# Reshaping a minibinder for a phage N-acyltransferase

The target is an N-acyltransferase protein, or possibly one domain of it, from unclassified Caudoviricetes.

Target sequence: MTIYHGHQAHGKAVMSSIQSAFSPVTMQVISREENGELYGGVIYENYTGAGGSLLAHVAGFRKNWLNRDMLYIMFDYPFKQLGCRAVFLQVASNNEASLRFAKSLGFKEYVVLEDVFPDADMILLKMKREECRFLNVKPRTVFSRRTDDGKAESTEAARL

Starting binder: EITKEEFYDIMEKLLAAVLGDGDTEESKKDRDAYMQVIKALVDDGEDLVDKSDMEINIDMILN

Here is the predicted structure of the unmutated complex.
């Protein structure tokens, strides 16, 4: 199992799933690929700096795309590494599957912006750092040190 | 400590108590979404579930 950071093709795939473009200058991606097949990923954008927040976009391309390591890193990155106090998701009000998934991770509805989409409202969901239960999870694999040929975003995972 | 099977049974009962035990497709989908995350967290490891992992998953449901 392989988890990647900054993989541009994966970033393009996630953003295409929401009919948007991927920009490596303004967006970061964490993704899972197995045997050359993209399982899913998370895009992060609109980071406001330490003590602030960001917006995330999540795409699963197959059932069971999440595992322990993916759950660990997808929240460790914004909360621990970037120092965010909150993470936000946007979900169309008629996308029941995505709303259900976001809530299953622990996101709570924060505000509804009416008329954002042609046939739906936008629901903004929020998770505060203190509400995130995945921050004390220990990853099972060594992945972050080699994800993008850069420095590991999680040295503990790299040493396991 | 307990087995994964015992843990999943406990979690399904807790979800039914918190989210409802209805037979509608909507109610089943709600419970299944939570179970998917619970299994993703523990399913790829050993047969036993420790106290820390149990607490993480219980807290997910109660918040």
């Amino acid at each position: 199992m392989t988890i990647y950071h900054g993989h541009q093709a994966h970033g393009k795939a996630v953003m295409s799933s929401i009919q948007s473009a991927f920009s490596p200058v303004t967006m970061q991606v964490i993704s899972r690929e197995e045997n050359g097949e993209l399982y899913g990923g998370v895009i992060y954008e609109n980071y406001t700096g330490a003590g602030g927040s960001l917006l995330a976009h999540v795409a699963g391309f197959r059932k069971n795309w999440l595992n322990r390591d993916m759950l660990y890193i997808m929240f460790d990155y914004p909360f621990k590494q970037l120092g965010c106090r909150a993470v936000f998701l946007q979900v169309a009000s008629n996308n029941e599957a995505s709303l259900r998934f976001a809530k299953s991770l622990g996101f709570k509805e924060y505000v509804v912006l009416e008329d954002v989409f042609p046939d739906a409202d936008m629901i903004l969901l929020k998770m505060k750092r203190e509400e995130c239960r995945f921050l004390n999870v220990k990853p099972r694999t060594v992945f972050s040190r080699r994800t993008d040929d850069g420095k590991a975003e999680s040295t503990e995972a790299a040493r396991l | 400590e307990i087995t994964k099977e015992e843990f999943y049974d406990i979690m399904e009962k807790l979800l039914a108590a918190v989210l409802g035990d209805g037979d509608t497709e909507e109610s089943k989908k709600d419970r299944d979404a939570y179970m998917q995350v619970i299994k993703a967290l523990v399913d790829d490891g050993e047969d036993l579930v420790d106290k820390s992992d149990m607490e993480i998953n219980i807290d997910m449901i109660l918040n």

Every structure and binding effect here, however believable, is computed rather than measured.

## Glutamate 46 to aspartate, serine 52 to glutamine

Our template, the best design so far, is the starting binder. What happens if we swap its Glu46 and Ser52, neither in steady contact with the target?

Predicted binding is reduced. Asp46 finds no partner, Gln52 only grazes the target's Asn136, and the binder's Ala40 gains contact with the target's Asn67. None of this explains the loss, and the template stays.

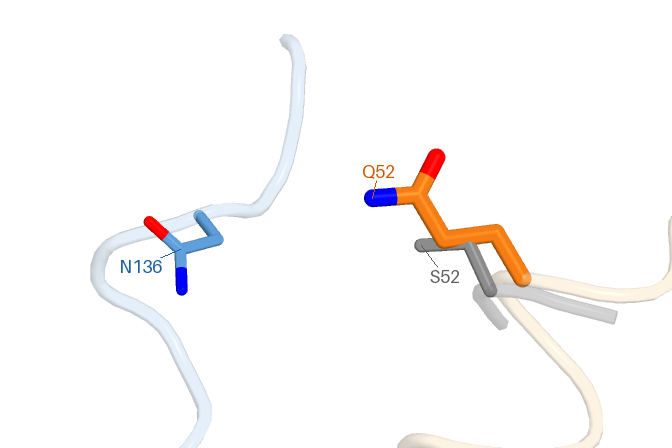
Serine 52 to glutamine near Asn136, with the old side chain gray, the new one orange and target residues blue. Here and below, any dashes link polar atoms that lie close in one sampled model; the text goes by what most predictions agree on, which may be fewer bonds.

## Glycine 45 to proline, glutamate 46 to aspartate, methionine 60 to isoleucine

In the binder, loop residue Gly45 brushes the target's Arg140, Glu46 is free, and Met60 on the third helix rests against the target's Arg133. How do these three swaps fare?

The calculation disfavors them. Pro45 still brushes Arg140, Asp46 stays free, and Ile60 adds the target's Phe134. The cost may lie within the binder: proline restricts a loop, and isoleucine suits helices less than methionine.

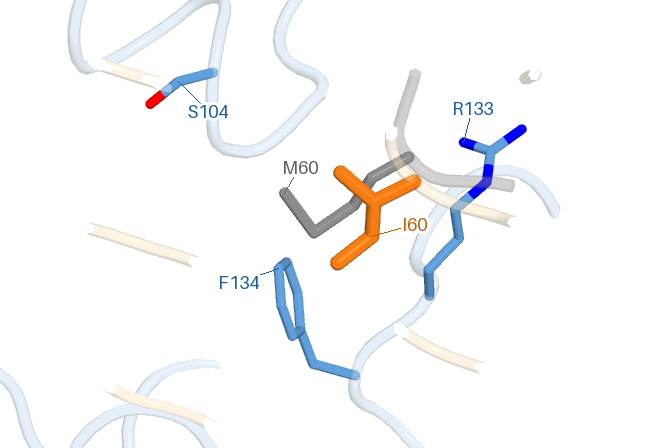
Methionine 60 to isoleucine beside the target's Arg133 and Phe134.

## Alanine 33 to glycine, isoleucine 56 to leucine

The binder's Ala33 lies against the target's Arg100, and its Ile56 against Arg133. Do such modest swaps matter?

They are predicted to weaken binding and are dropped. Leu56 keeps its partner, but Gly33 loses Arg100 and barely reaches the target's Ser104. Glycine removes a packing methyl group and tends to loosen helices, making it the likelier, though unproven, culprit.

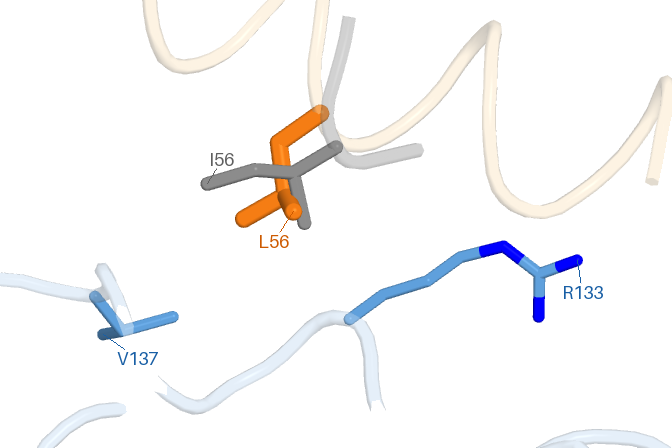
Isoleucine 56 to leucine near the target's Arg133 and Val137.

## Aspartate 21 to glycine, asparagine 57 to alanine

Neither Asp21, in a binder loop, nor Asn57, on the third helix, steadily touches the target. What should we expect?

This candidate is far more likely to bind, by the model, and becomes the template. Both positions remain out of contact. Elsewhere, the binder's Gln36 meets the target's Phe101, Ala40 meets Asn67, and Asp43 forms a salt bridge with Arg140, while Ile56 leaves Arg133. The effect is presumably indirect: glycine can ease a turn, and alanine stabilizes helices.

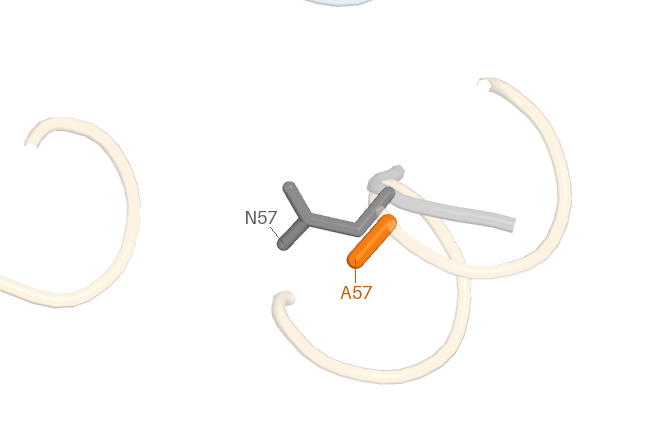
Asparagine 57 to alanine, with no target residue close enough to draw.

## Lysine 29 to aspartate, tyrosine 34 to glutamine

On the binder's second helix, Lys29 presses against the target's similarly charged Arg100, and Tyr34 against Ser104. What comes of reversing the charge and replacing the ring?

Predicted binding is essentially unchanged, so the template stays. Asp29 forms a salt bridge with Arg100, and Gln34 hydrogen-bonds to the backbone of Ser104. Exposed polar pairs may gain little over contact with water, or one swap may offset the other.

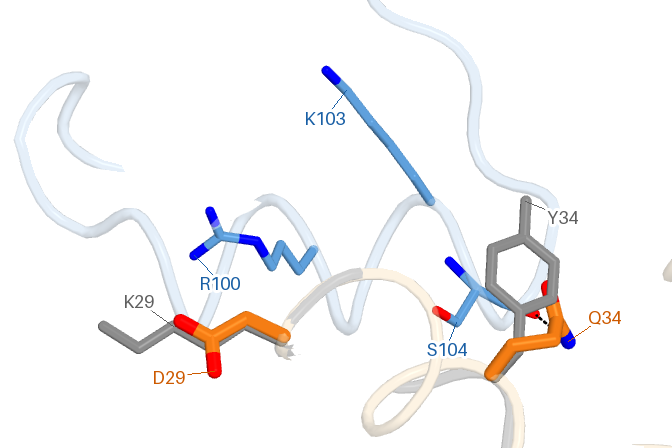
Tyrosine 34 to glutamine and lysine 29 to aspartate, with the target's Arg100, Lys103 and Ser104.

## Aspartate 30 to leucine, tyrosine 34 to phenylalanine, aspartate 44 to leucine

The binder's Asp30 pairs with the target's Arg100, Tyr34 touches Ser104, and Asp44 leans on Arg68. What if all three become more hydrophobic?

The swaps are predicted to be strongly deleterious, and the binder docks differently. Phe34 now meets the target's Arg68, Leu71, Phe134 and Val137, Leu30 skims Arg133, Asn136 and Val137, and Leu44 has no steady partner. The lost polar groups may together have helped orient the binder.

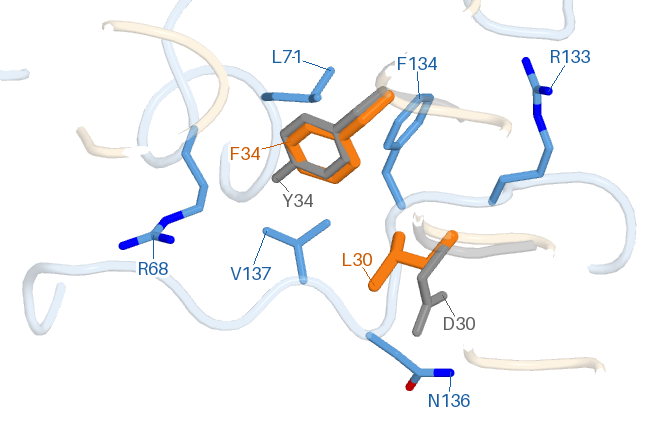
Tyrosine 34 to phenylalanine and aspartate 30 to leucine, with the old binder laid onto the new pose near the target's Leu71, Phe134 and Val137.

## Lysine 29 to arginine, valine 37 to alanine, alanine 40 to glutamate

The binder's Lys29 faces the target's Arg100, while Val37 nestles among Leu71, Ser104, Leu105 and Phe134. Its Ala40 touches the target's Leu66 and Asn67 and shares a backbone hydrogen bond with Arg68. How does the interface respond?

Predicted binding falls sharply, and the model cannot place the binder reliably. With no contacts to read, we can only infer that Ala37 underfills a hydrophobic patch, Glu40 crowds a tight spot, or Arg29 prolongs the repulsion.

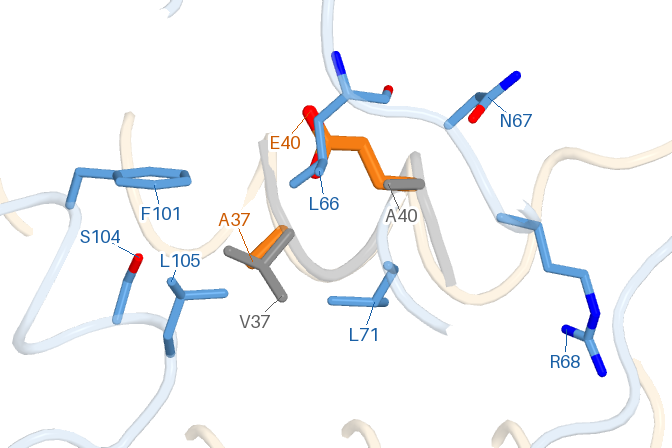
Alanine 40 to glutamate and valine 37 to alanine, laid onto the earlier pose beside the target's Leu66, Arg68, Leu71 and Leu105.

## Glutamate 26 to aspartate, leucine 41 to valine, aspartate 53 to serine

The binder's Glu26 pairs with the target's Arg100 near Glu96, and Asp53 with Arg68. Its Leu41 contacts the target's Leu71 and Val137, with a backbone hydrogen bond to Arg68. What does shortening all three do?

It is predicted to weaken binding. Asp26 keeps its partners, Val41 trades Val137 for Phe134, and Ser53 offers Arg68 only a hydrogen bond. The binder's Asp50 picks up a salt bridge with Arg68, but Asp43 loses its own with Arg140. Poorer packing or charge pairing could be responsible.

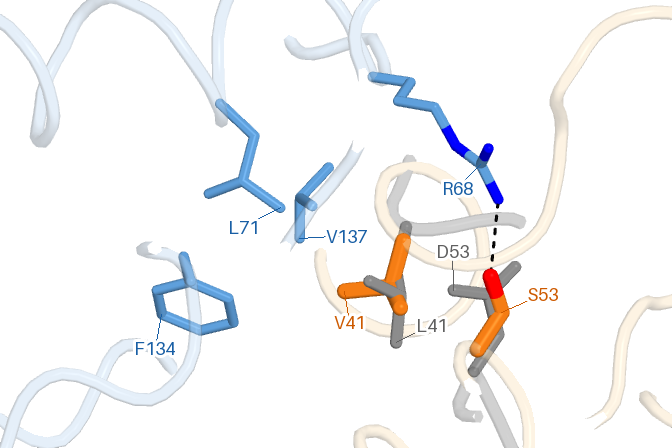
Leucine 41 to valine and aspartate 53 to serine, with the target's Arg68, Leu71, Phe134 and Val137.

## Serine 27 to alanine, lysine 29 to leucine, valine 42 to leucine

Along the binder's second helix, Ser27 has no steady partner, Lys29 sits against the target's Arg100, and Val42 grazes Arg68. Which way does this candidate go?

Predicted binding is improved, and all three swaps enter the template. Leu29 lies against Arg100 without repelling it, Ala27 stays free, and Leu42 still grazes Arg68. Charge relief alone may not explain the gain, since the Asp29 candidate was neutral. All three new residues also favor helices, so the credit may be shared.

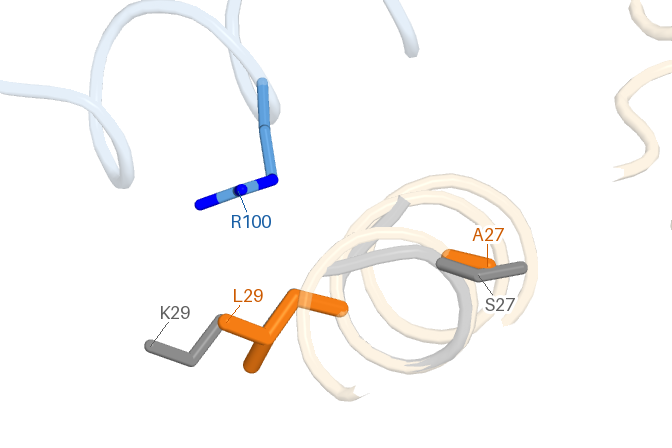
Lysine 29 to leucine and serine 27 to alanine, with the target's Arg100.

## Aspartate 44 to tryptophan, isoleucine 56 to aspartate

The binder's Asp44 rests on the target's Arg68, and Ile56 on Phe134. What if one gives up a charge and the other acquires one?

The calculation heavily disfavors this candidate. Trp44 still touches Arg68, but Asp56 loses steady contact. Aspartate is probably a poor neighbor for an aromatic ring, and removing an acid from among the target's arginines may add to the cost.

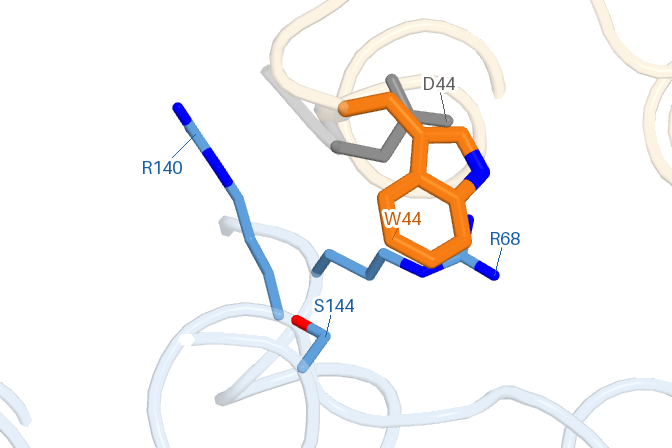
Aspartate 44 to tryptophan, with the target's Arg68, Arg140 and Ser144.

## Glycine 45 to proline, serine 52 to glutamine

The binder's Gly45 barely reaches the target's Arg140, and Ser52 is unpartnered. How do these swaps behave together?

This candidate is less likely to bind, by the model. Pro45 settles against Arg140 and Gln52 brushes the target's Asn136, while the binder's Asp44 shifts from Arg68 to Arg140. A stiffer loop may be pulling it from a better position.

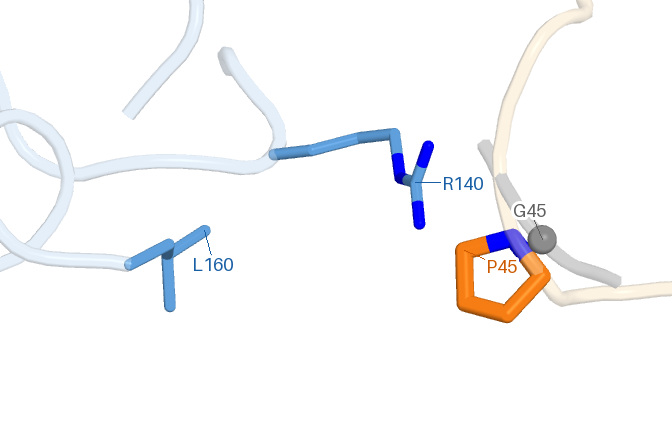
Glycine 45 to proline near the target's Arg140 and Leu160.

## Glycine 22 to leucine, glycine 45 to proline, methionine 60 to isoleucine

The binder's Gly22 lies in a loop without steady target contact, Gly45 skims the target's Arg140, and Met60 covers Arg133 and Phe134. What follows from replacing them?

Predicted binding is greatly reduced. The new residues keep much the same contacts, although the binder's Asp44 leaves Arg68 and Ile56 regains Arg133. So large a loss hints at strain in the binder, since glycine permits backbone angles that other residues resist.

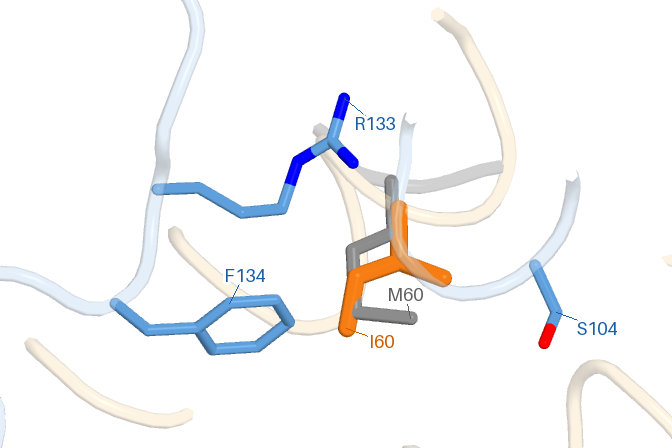
Methionine 60 to isoleucine, with the target's Ser104, Arg133 and Phe134.

## Glycine 45 to proline, glutamate 46 to aspartate

In this template, Gly45 and Glu46 lightly touch the target's Arg140 and Arg159, respectively. What if only these neighbors change?

The pair is predicted to be deleterious. Pro45 leans on Arg140, the shorter Asp46 loses Arg159, and the binder's Asp44 again trades Arg68 for Arg140. That recurring shift points toward the proline, though it is never tested alone.

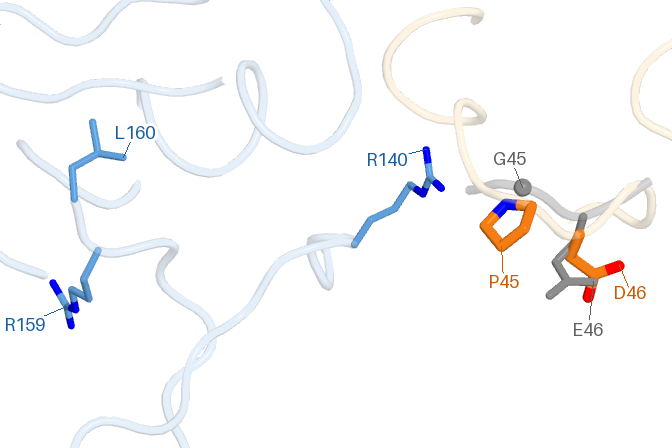
Glycine 45 to proline and glutamate 46 to aspartate, with the target's Arg140, Arg159 and Leu160.

## Glycine 45 to proline, methionine 60 to isoleucine

Again the binder's Gly45 starts near the target's Arg140, and Met60 on Arg133 and Phe134. What happens with Gly22 left intact?

Predicted binding drops, though less steeply. Both new residues keep those partners, but the binder's Leu41 loses the target's Leu71 and Asp44 loses Arg68, perhaps through a loop shift. Only position 22 separates this candidate from the earlier triple swap, so leucine there appears costly in itself.

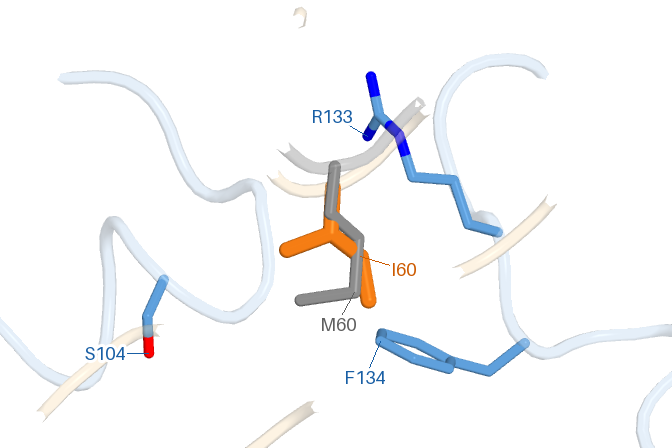
Methionine 60 to isoleucine next to the target's Arg133 and Phe134.

## Tyrosine 34 to lysine, serine 52 to glutamine, methionine 60 to isoleucine

The binder's Tyr34 touches the target's Ser104, Ser52 is free, and Met60 meets Arg133 and Phe134. How does this combination fare?

The calculation disfavors it. Lys34 hardly reaches Ser104, Gln52 grazes the target's Asn136, and Ile60 keeps both partners. The binder's Leu29 moves from Arg100 to Glu96, while Glu26 pairs with Arg100. Lysine may be unwelcome near the target's Lys103, but the other two swaps also appear in disfavored candidates.

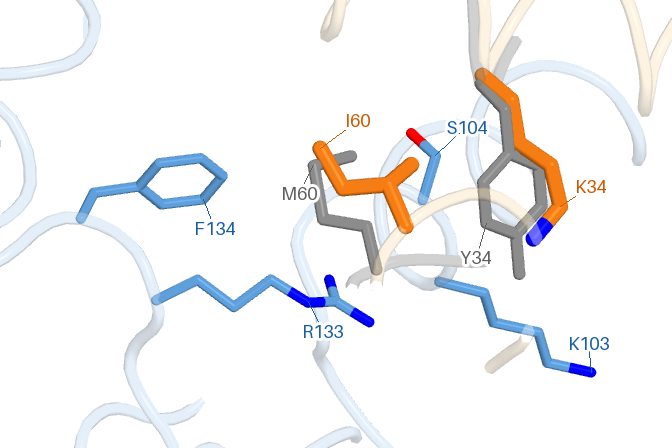
Methionine 60 to isoleucine and tyrosine 34 to lysine, with the target's Lys103, Ser104, Arg133 and Phe134.

## Aspartate 30 to glutamate, glutamine 36 to methionine

The binder's Asp30 forms a salt bridge with the target's Arg100, and Gln36 lies against Phe101. What do a longer acid and a greasier side chain bring?

Together they are predicted to be neutral, and the template stays. Glu30 only brushes the target's Arg100 and Lys103, while Met36 keeps Phe101. Either the salt bridge is dispensable or methionine compensates for it.

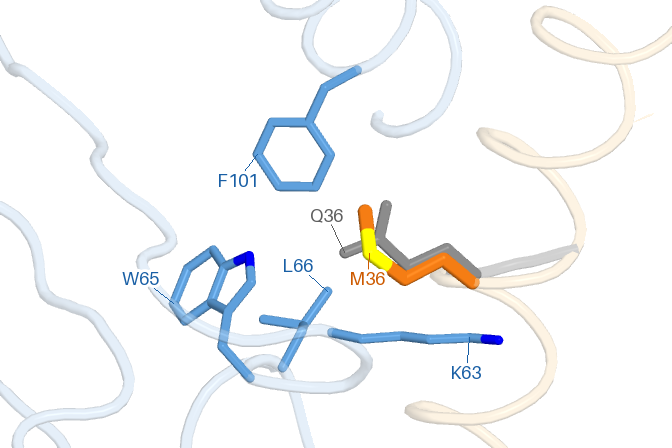
Glutamine 36 to methionine, with the target's Lys63, Trp65, Leu66 and Phe101.

## What the predictions favor

The best design carries Gly21, Ala27, Leu29, Leu42 and Ala57. It has a confidently modelled interface and is predicted to bind far better than the starting binder.

Final binder: EITKEEFYDIMEKLLAAVLGGGDTEEAKLDRDAYMQVIKALLDDGEDLVDKSDMEIAIDMILN

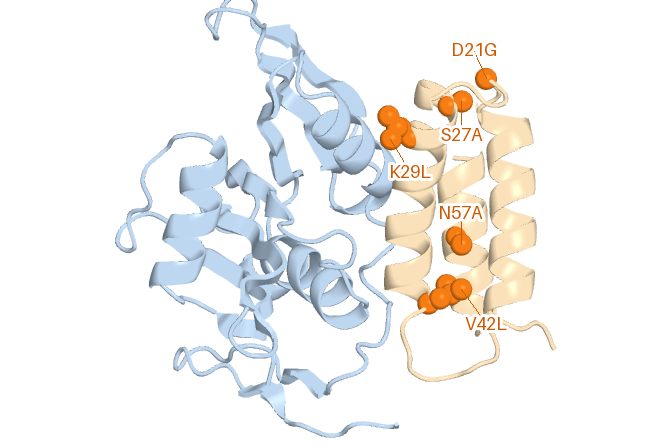
The final complex, with the target pale blue, the binder pale orange and the changed side chains as orange spheres.

Because swaps always came in groups, most preferences are inferences. The predictions favor a second helix with hydrophobic Val37 and Leu41 against the target's Leu71, Leu105, Phe134 and Val137, and small alanines at 33 and 40. On the third helix, they favor Ile56 and Met60 beside the target's Phe134 and Arg133.

Around this core, the target's arginines pair with binder acids: Arg100 with Asp30, Arg140 with Asp43, Arg68 with Asp53, and Arg133 with Asp59. The binder's Asp44 also lies against Arg68. Leucine suits binder position 29, while 34 appears to accept tyrosine or glutamine, and 36 glutamine or methionine.

Away from the interface, the model favors loop glycines and helix-forming residues. It argues against replacing the binder's Gly22 with leucine or Gly45 with proline, shrinking the hydrophobic core, putting charge at 40 or 56, and trading several interface acids for hydrophobic side chains.